Biochemist: The target is shikimate kinase from Bacillaceae: MKSICLIGFMGSGKTTIGKELAKALQVRYFDTDLEIERWKERKIPLIFEIEGENAFRTYEKEMLQRMPNENAVIATGGGIVENSDNRATLRNCFFVIHLNPTFEDIEDRLRNDETRPLWNQDRDAKLKLFHYRKNLYVECADIVIDIHKQTVAQTVENILHSIKSLRFGDNN

The starting minibinder is: MSESEELTPEDRRLFREMSELEEEFEEEAERRGEVDEEFLRRFYEAMVERFAGRVKSLVVLFWLYYFYFRFVEELKQ

The predicted pose of the binder on its target:
């Protein structure tokens, strides 16, 4: 079975859904960010502080290339799609599932306390970034799974149904 | 290149502080053996208190929230 990569904006549940999906398929689970931290023996925020974002993006590209192309579920960072080489690797080497929240879903997760000053940035700029990244996710994805008002279990079931249809040559 | 900007020295300090906060809460979680909703709420409140008013870049804001979601999911395993 071709390995599955989960892509999507932060807060889309890639880790939780990815682990449950890997369990259901009886395959290994990987997280590219966690693998980078293990490889470099340093948490990503410290990589950013000491080496900068460009170093992290280099490690991210290398880690994606090291992921198994078969029999795994791989969760990726929300920004992995920014690099065109990564988009090509995703399209060529993996079955890519875009976990698709609404912008409202992201806002709710980032504003679940009414006194959330961190989220107090320009809403138009946030919306532009969301749509920009969404276009990149759509470019890479083999399927899109809407997660709005879905439980983890419902989302995993929808993924399994879609995969089963492709295995038997059905549409979708 | 990344989302069209270099990290400022203040941005780098924010990421260092995020790592320190994660380490502090990870050590407490290990001592407890499991985490509950109150623990997770304290972590988010500590994050807000530490970073509110200091984040000037949308890219840095999204990185901080990304680290938050990852850390919370890691703690729940």
């Amino acid at each position: 079975m071709k390995s599955i990569c989960l892509i999507g904006f932060m807060g889309s549940g890639k880790t939780t859904i990815g682990k449950e999906l890997a369990k259901a398929l009886q395959v290994r689970y990987f997280d590219t960010d966690l693998e980078i931290e293990r490889w470099k023996e340093r948490k990503i925020p410290l990589i950013f502080e000491i080496e900068g974002e460009n170093a992290f993006r280099t490690y991210e590209k290398e880690m994606l290339q090291r992921m198994p192309n078969e029999n795994a579920v791989i969760a990726t960072g929300g920004g992995i799609v920014e690099n065109s080489d990564n988009r090509a690797t995703l399209r060529n080497c993996f079955f890519v599932i875009h976990l698709n929240p609404t912008f409202e879903d992201i806002e709710d997760r980032l504003r679940n306390d009414e006194t959330r000053p961190l989220w107090n940035q320009d809403r138009d700029a946030k919306l532009k970034l969301f749509h920009y990244r969404k276009n990149l996710y759509v470019e890479c994805a083999d399927i899109v799974i809407d997660i709005h008002k879905q439980t983890v279990a419902q989302t995993v079931e929808n993924i399994l149904h879609s995969i089963k249809s492709l295995r038997f040559g059905d549409n979708n | 290149m990344s989302e069209s900007e270099e990290l400022t020295p203040e941005d780098r300090r924010l990421f260092r502080e995020m790592s320190e906060l994660e380490e502090e809460f990870e050590e407490e979680a290990e001592r407890r053996g499991e985490v509950d909703e109150e623990f997770l709420r304290r972590f988010y409140e500590a994050m807000v208190e530490r970073f509110a008013g200091r984040v000037k870049s949308l890219v840095v804001l999204f990185w901080l929230y990304y680290f938050y979601f990852r850390f919370v999911e890691e703690l729940k395993q």

Structural biologist: Every structure and effect on binding here is a computed prediction, not a laboratory measurement.

Biochemist: The first candidate makes two binder swaps, Phe15→Tyr and Phe69→Ile. Phe15, in helix 1, rests on the target's Pro45 and Phe48, and Phe69, in helix 3, on its Arg109 and Leu110. Does the binder still hold on as well?

Structural biologist: No, it is predicted to hold on less well, so the starting design remains our reference. There is no reliable pose to inspect. The added hydroxyl may suit a nonpolar patch poorly, or isoleucine may cover less surface than the ring.

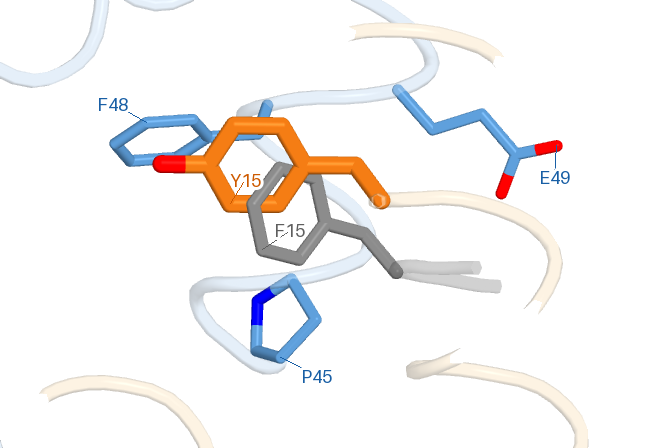
Phe15→Tyr beside target Pro45, Phe48 and Glu49, with the old side chain gray, the new one orange and target residues blue. Only one of the repeated predictions is pictured each time, with dashes for its possible hydrogen bonds; the description keeps to bonds found in a majority of the models.

Biochemist: In binder helix 3, Tyr65 lies against target Met10, Leu110, Leu118 and Trp119, while Arg70 forms a salt bridge with target Glu37. After Tyr65→Trp and Arg70→Tyr, does it bind more or less avidly?

Structural biologist: Less avidly, the prediction suggests, and its placement is uncertain. Tryptophan may be too bulky there, and tyrosine cannot replace arginine's charge.

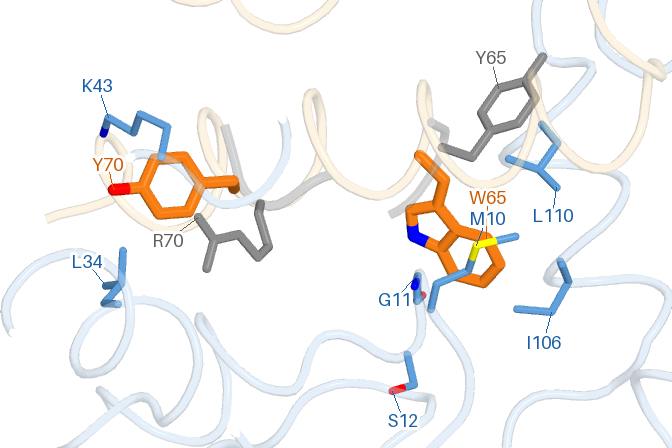
Tyr65→Trp and Arg70→Tyr overlaid on the reference pose, near target Met10, Leu34, Lys43 and Leu110.

Biochemist: Phe62, also in helix 3, nestles among target Phe9, Met10, Trp119, Lys126 and Leu129. What does Phe62→Ala do to affinity, together with Arg70→Asn at that salt bridge?

Structural biologist: It reduces predicted affinity, leaving no dependable pose. Removing either a large hydrophobic ring or a paired charge could account for that.

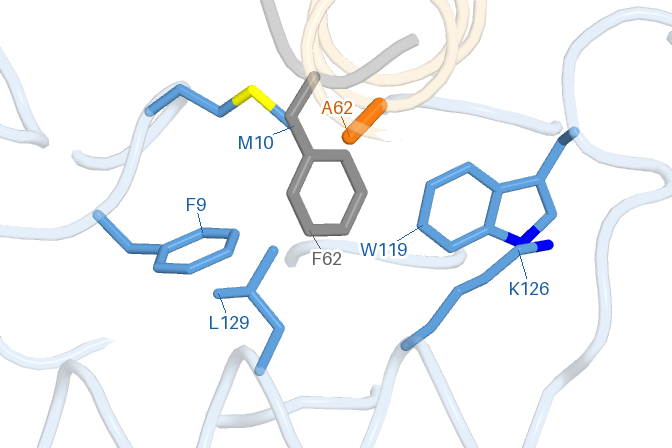
Phe62→Ala overlaid on the reference pose, among target Phe9, Met10, Trp119, Lys126 and Leu129.

Biochemist: Arg70→Val again replaces the partner of target Glu37, now with Glu73→Met, at a helix 3 position that only grazes target Thr16. Does the pair tend to improve or spoil binding?

Structural biologist: It tends to spoil predicted binding. The new contacts are unresolved. The lost arginine is a recurring suspect, but these candidates never change it alone.

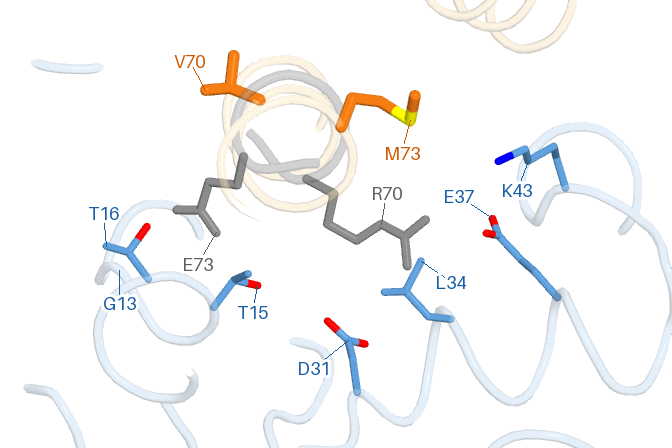
Arg70→Val and Glu73→Met overlaid on the reference pose, near target Thr15, Thr16, Leu34 and Glu37.

Biochemist: Glu26 in helix 1 pairs with target Lys43. With Glu26→Gln, plus Phe62→Val at the ring touching target Met10 and Trp119, does the binder hold on as well?

Structural biologist: No, its computed grip is weaker, with no clear docking position. Glutamine gives up the charge and valine has less reach than phenylalanine, so either may contribute.

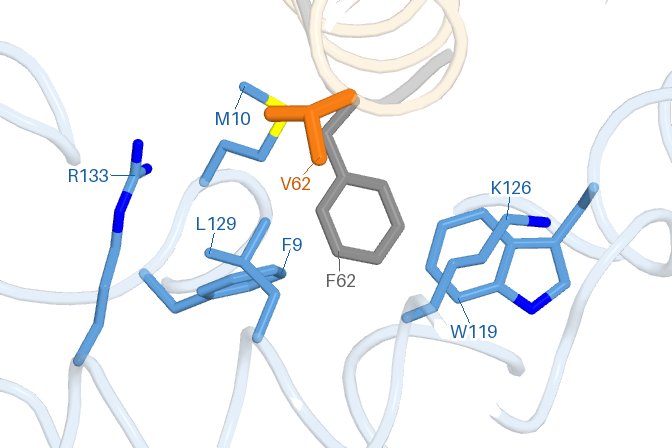
Phe62→Val with target Phe9, Met10, Trp119, Lys126 and Leu129.

Biochemist: Arg12, in helix 1, leans on target Glu49 and hydrogen-bonds to its backbone. After Arg12→Met alone, is binding more or less avid?

Structural biologist: Less avid, as modelled, and the pose is unreliable. Methionine keeps a long chain but cannot donate that hydrogen bond, which suggests arginine's charged, polar tip matters.

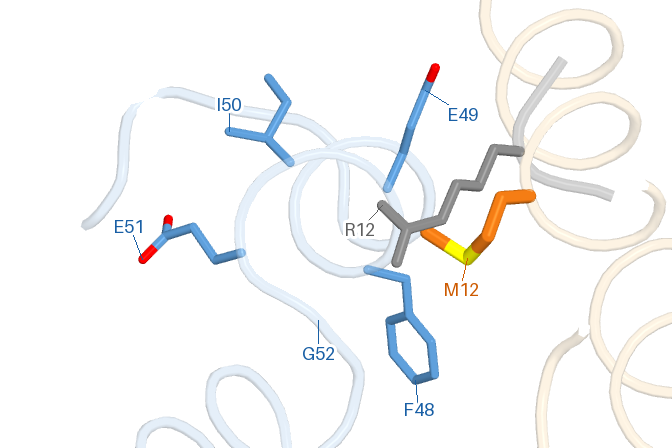
Arg12→Met beside the target stretch from Phe48 to Gly52.

Biochemist: The binder's loop residue Ala52 brushes target Pro117 and Leu118, and Leu58 in helix 3 contacts target Ala125, Lys126 and Leu129. What do Ala52→Glu and Leu58→Met do to affinity?

Structural biologist: They raise predicted affinity, and this candidate becomes the reference. Glu52 finds no stable partner, and Met58 keeps only Ala125. Elsewhere, binder Val48 and Leu64 gain contacts with target Leu118 and Trp119 respectively, and binder Tyr65 hydrogen-bonds to target Lys126. The benefit may be indirect, and neither swap can claim it alone.

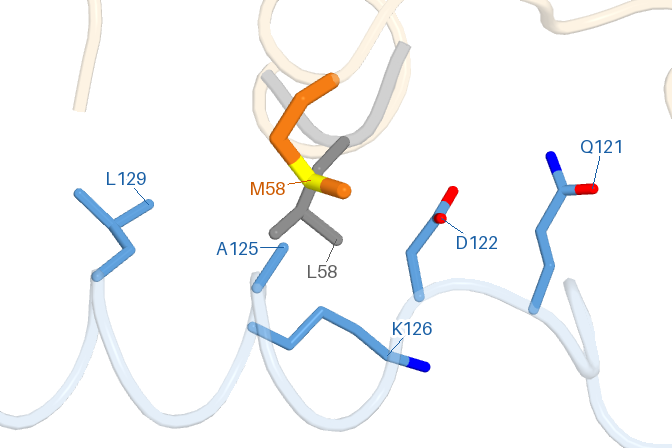
Leu58→Met near target Ala125, Lys126 and Leu129.

Biochemist: Phe62 now touches target Met10, Lys126 and Leu129, and Tyr66, a helical turn away, hydrogen-bonds to target Asp33. Do Phe62→Lys and Tyr66→Ser improve or spoil binding?

Structural biologist: They spoil predicted binding badly, and no trustworthy pose emerges. Trading two aromatic rings for a charged chain and a small polar one probably strips packing from helix 3.

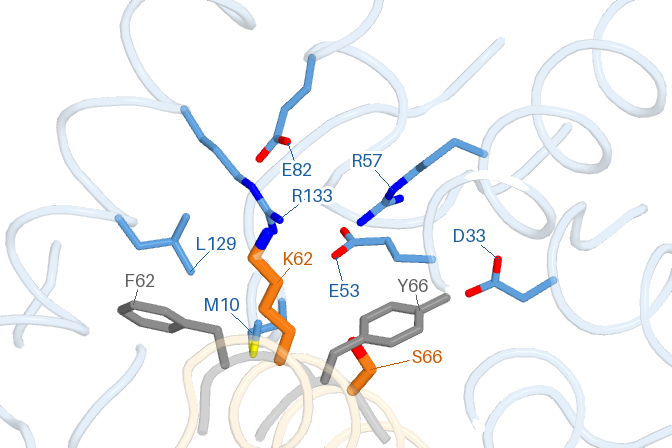
Phe62→Lys and Tyr66→Ser near target Met10, Asp33, Leu129 and Arg133.

Biochemist: Arg16 in helix 1 lies against target Glu49. Does the Arg16→Leu candidate hold on as well as the reference?

Structural biologist: No, it is expected to hold on less well. Leucine only skims target Leu46 and Glu49, and binder Met18 loses contact with target Pro45. A long, positive side chain probably suits the acidic neighbour better.

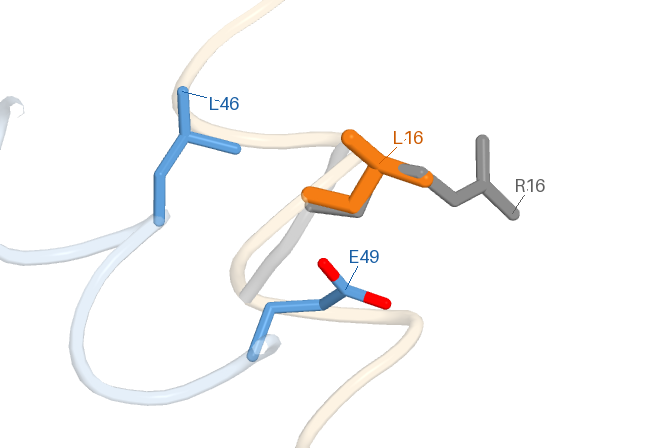
Arg16→Leu beside target Leu46 and Glu49.

Biochemist: In helix 3, Val59 hardly reaches target Glu53, while Tyr65 touches target Met10, Leu110 and Trp119 and hydrogen-bonds to Lys126. After Val59→Arg and Tyr65→Glu, is binding more or less avid?

Structural biologist: Far more avid, by prediction, making this the new reference. Arg59 forms a salt bridge with Glu53, and Glu65 forms one with Lys126 while still touching Met10, Leu110 and Trp119. Matching the target's charges likely explains the gain, though the two contributions cannot be separated.

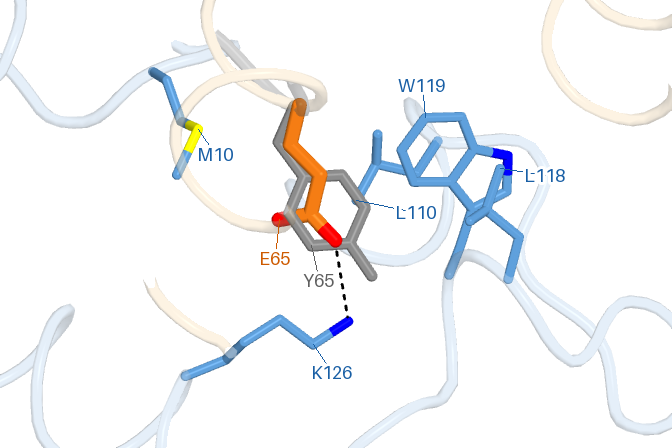
Tyr65→Glu among target Met10, Leu110, Leu118, Trp119 and Lys126.

Biochemist: Leu7, in a binder loop, grazes target Phe48, Gly52 and Glu53. Trp63, in helix 3, sits against target Phe48, Glu53, Phe56 and Arg57, hydrogen-bonding to Glu53. What do Leu7→Asn and Trp63→His do to affinity?

Structural biologist: They reduce computed affinity sharply. Asn7 stays peripheral, and His63 retains only Phe48. The smaller ring probably cannot fill tryptophan's place, although that swap is not isolated.

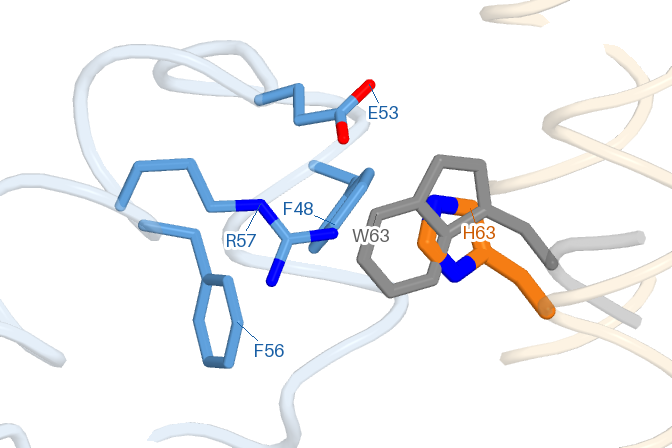
Trp63→His with target Phe48, Glu53, Phe56 and Arg57.

Biochemist: Binder Glu73 now touches target Thr15 and hydrogen-bonds to the backbone and side chain of Thr16. Does Glu73→Gln tend to improve or spoil binding?

Structural biologist: It tends to spoil it in the prediction. Gln73 has no lasting contact, the binder shifts, and its Glu26 loses the salt bridge to target Lys43. Since the two side chains are similar in size, this site seems to prefer a charged hydrogen-bond acceptor.

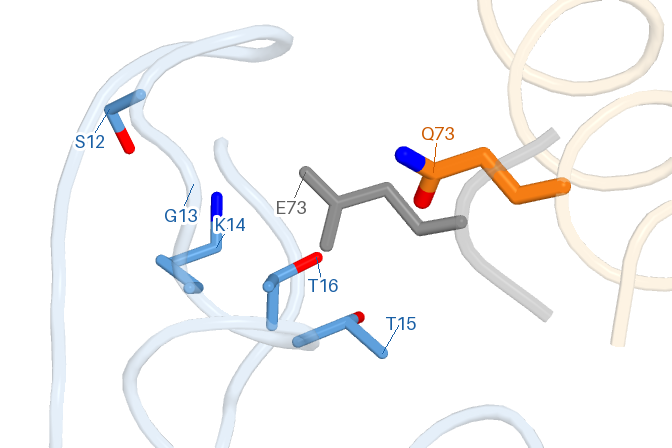
Glu73→Gln beside the target stretch from Ser12 to Thr16.

Biochemist: In the reference, Phe62 rests on target Leu129, and Trp63 on the target patch around Phe48 and Phe56. With Phe62→Glu and Trp63→Ala, does the binder hold on as well?

Structural biologist: No, its predicted hold is much weaker. Glu62 keeps Leu129 and adds a salt bridge to target Arg133, but Ala63 makes no consistent contact. The new charge pair apparently cannot make up for the missing rings.

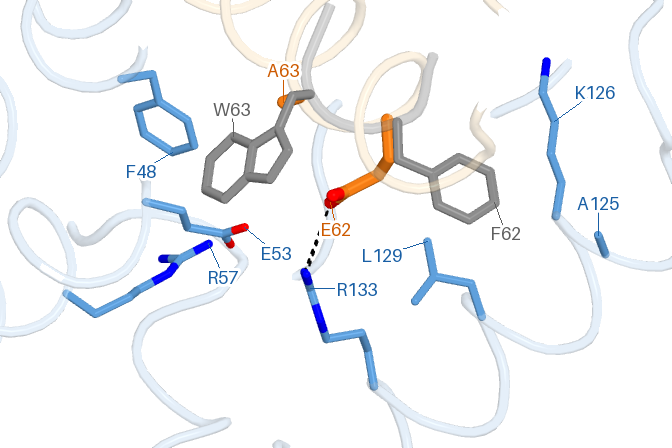
Phe62→Glu and Trp63→Ala near target Phe48, Glu53, Arg57, Leu129 and Arg133.

Biochemist: The binder's loop residue Glu52 only brushes target Pro117 and Leu118. After Glu52→Leu, does it bind more or less avidly?

Structural biologist: Less avidly, as modelled. Leu52 settles against Leu118, and other contacts appear, while binder Gln77 loses its hydrogen bond to target Lys19. The contacts do not clearly explain the decline.

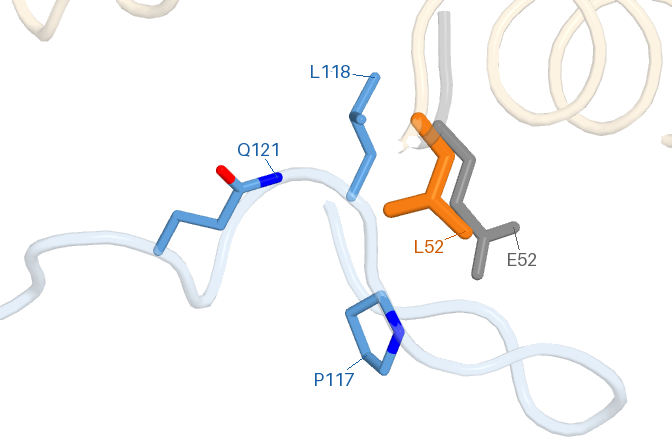
Glu52→Leu beside target Pro117, Leu118 and Gln121.

Biochemist: Tyr44, in helix 2, lies against target Arg111 and Trp119, hydrogen-bonding to the former's backbone and to the latter. Tyr68, in helix 3, touches target Leu110. What do Tyr44→Asn and Tyr68→Leu do to affinity?

Structural biologist: They lower predicted affinity. Asn44 meets target Thr115 instead, Leu68 scarcely reaches target Arg116, and binder Glu65 loses target Met10 and Leu110. Lost packing may outweigh the salt bridges gained elsewhere.

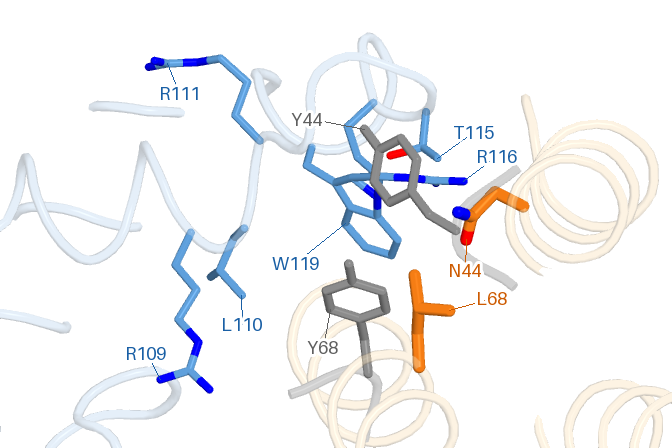
Tyr44→Asn and Tyr68→Leu near target Leu110, Arg111, Thr115, Arg116 and Trp119.

Biochemist: In helix 1, Leu14 has no regular target partner, and Ser19 touches target Leu46. Do Leu14→Gln and Ser19→Gly improve or spoil binding?

Structural biologist: They improve predicted binding, and both enter the reference. Gln14 still has no stable partner, and Gly19 just grazes target Pro45. Binder Phe15 gains contact with Pro45, and the backbone of binder Val55 hydrogen-bonds to target Gln121, while binder Trp63 trades target Glu53 and Arg57 for Ile44. The interface may settle differently, but no clear cause stands out.

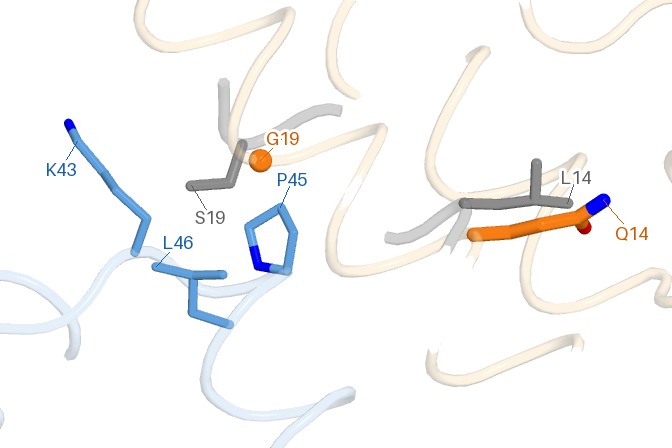
Ser19→Gly and Leu14→Gln with target Lys43, Pro45 and Leu46.

Biochemist: Tyr66 in helix 3 rests on target Asp33 and hydrogen-bonds to it. Does the Tyr66→Glu candidate still hold on as well?

Structural biologist: Yes, and even better, according to the prediction, so it becomes the reference. Glu66 leaves Asp33, lies against target Met10 and forms a salt bridge with target Arg133. Binder Glu22 also gains a bridge to target Lys43. These charge pairs plausibly more than repay the lost hydrogen bond.

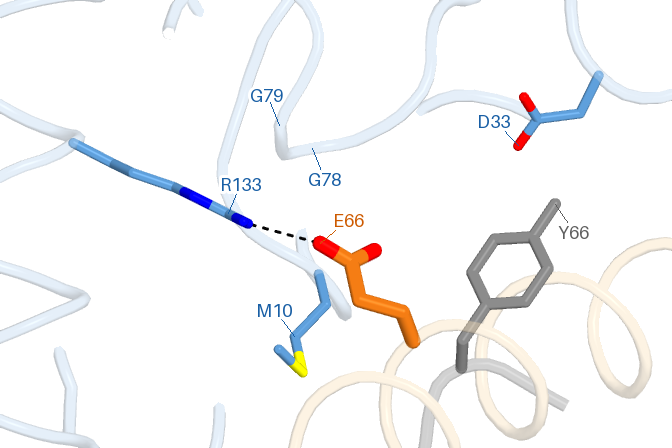
Tyr66→Glu among target Met10, Asp33, Gly78, Gly79 and Arg133.

Biochemist: Which design comes out best overall?

Structural biologist: That one, with a confidently modelled interface and far better predicted binding than the start. It carries Leu14→Gln, Ser19→Gly, Ala52→Glu, Leu58→Met, Val59→Arg, Tyr65→Glu and Tyr66→Glu.

Its sequence is: MSESEELTPEDRRQFREMGELEEEFEEEAERRGEVDEEFLRRFYEAMVERFEGRVKSMRVLFWLEEFYFRFVEELKQ

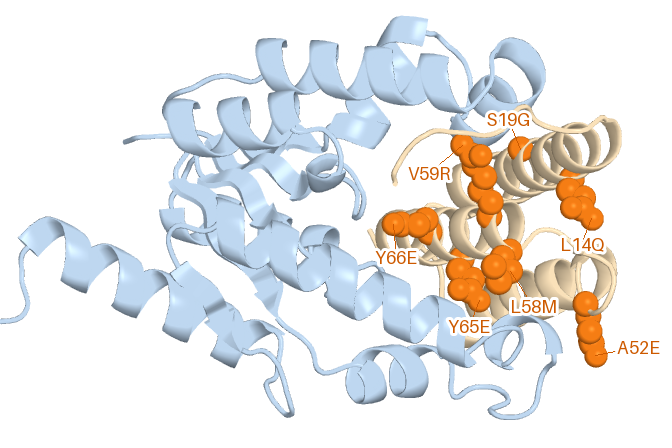
The final complex, with the target pale blue, the binder pale orange and side chains that differ from the start as orange spheres.

Biochemist: So what does this target want from a binder?

Structural biologist: The predictions favor a helix 3 that combines aromatic packing with well-placed charges. The binder's Phe62 covers target Ala125, Lys126 and Leu129, its Trp63 meets target Phe48 and Phe56, and its Phe67 and Phe69 lie by target Pro45 and Leu110 respectively. Around those rings, they favor binder arginines at 59 and 70, facing target Glu53 and the Asp33 and Glu37 pair, and glutamates at 65 and 66, facing target Lys126 and Arg133.

Single swaps give the clearest support to binder Glu66, to Glu73 by target Thr15 and Thr16, to Arg12 and Arg16 by target Glu49, and to Glu52, which ends up paired with target Arg116. The predictions argue against neutralizing those side chains. They also disfavor shrinking the rings at binder positions 44, 62, 63, 68 and 69, though that evidence comes only from paired swaps. An extra hydrophobic contact or salt bridge does not guarantee a gain, and new charges appear to help most where they meet an opposite charge and leave Phe62 and Trp63 in place.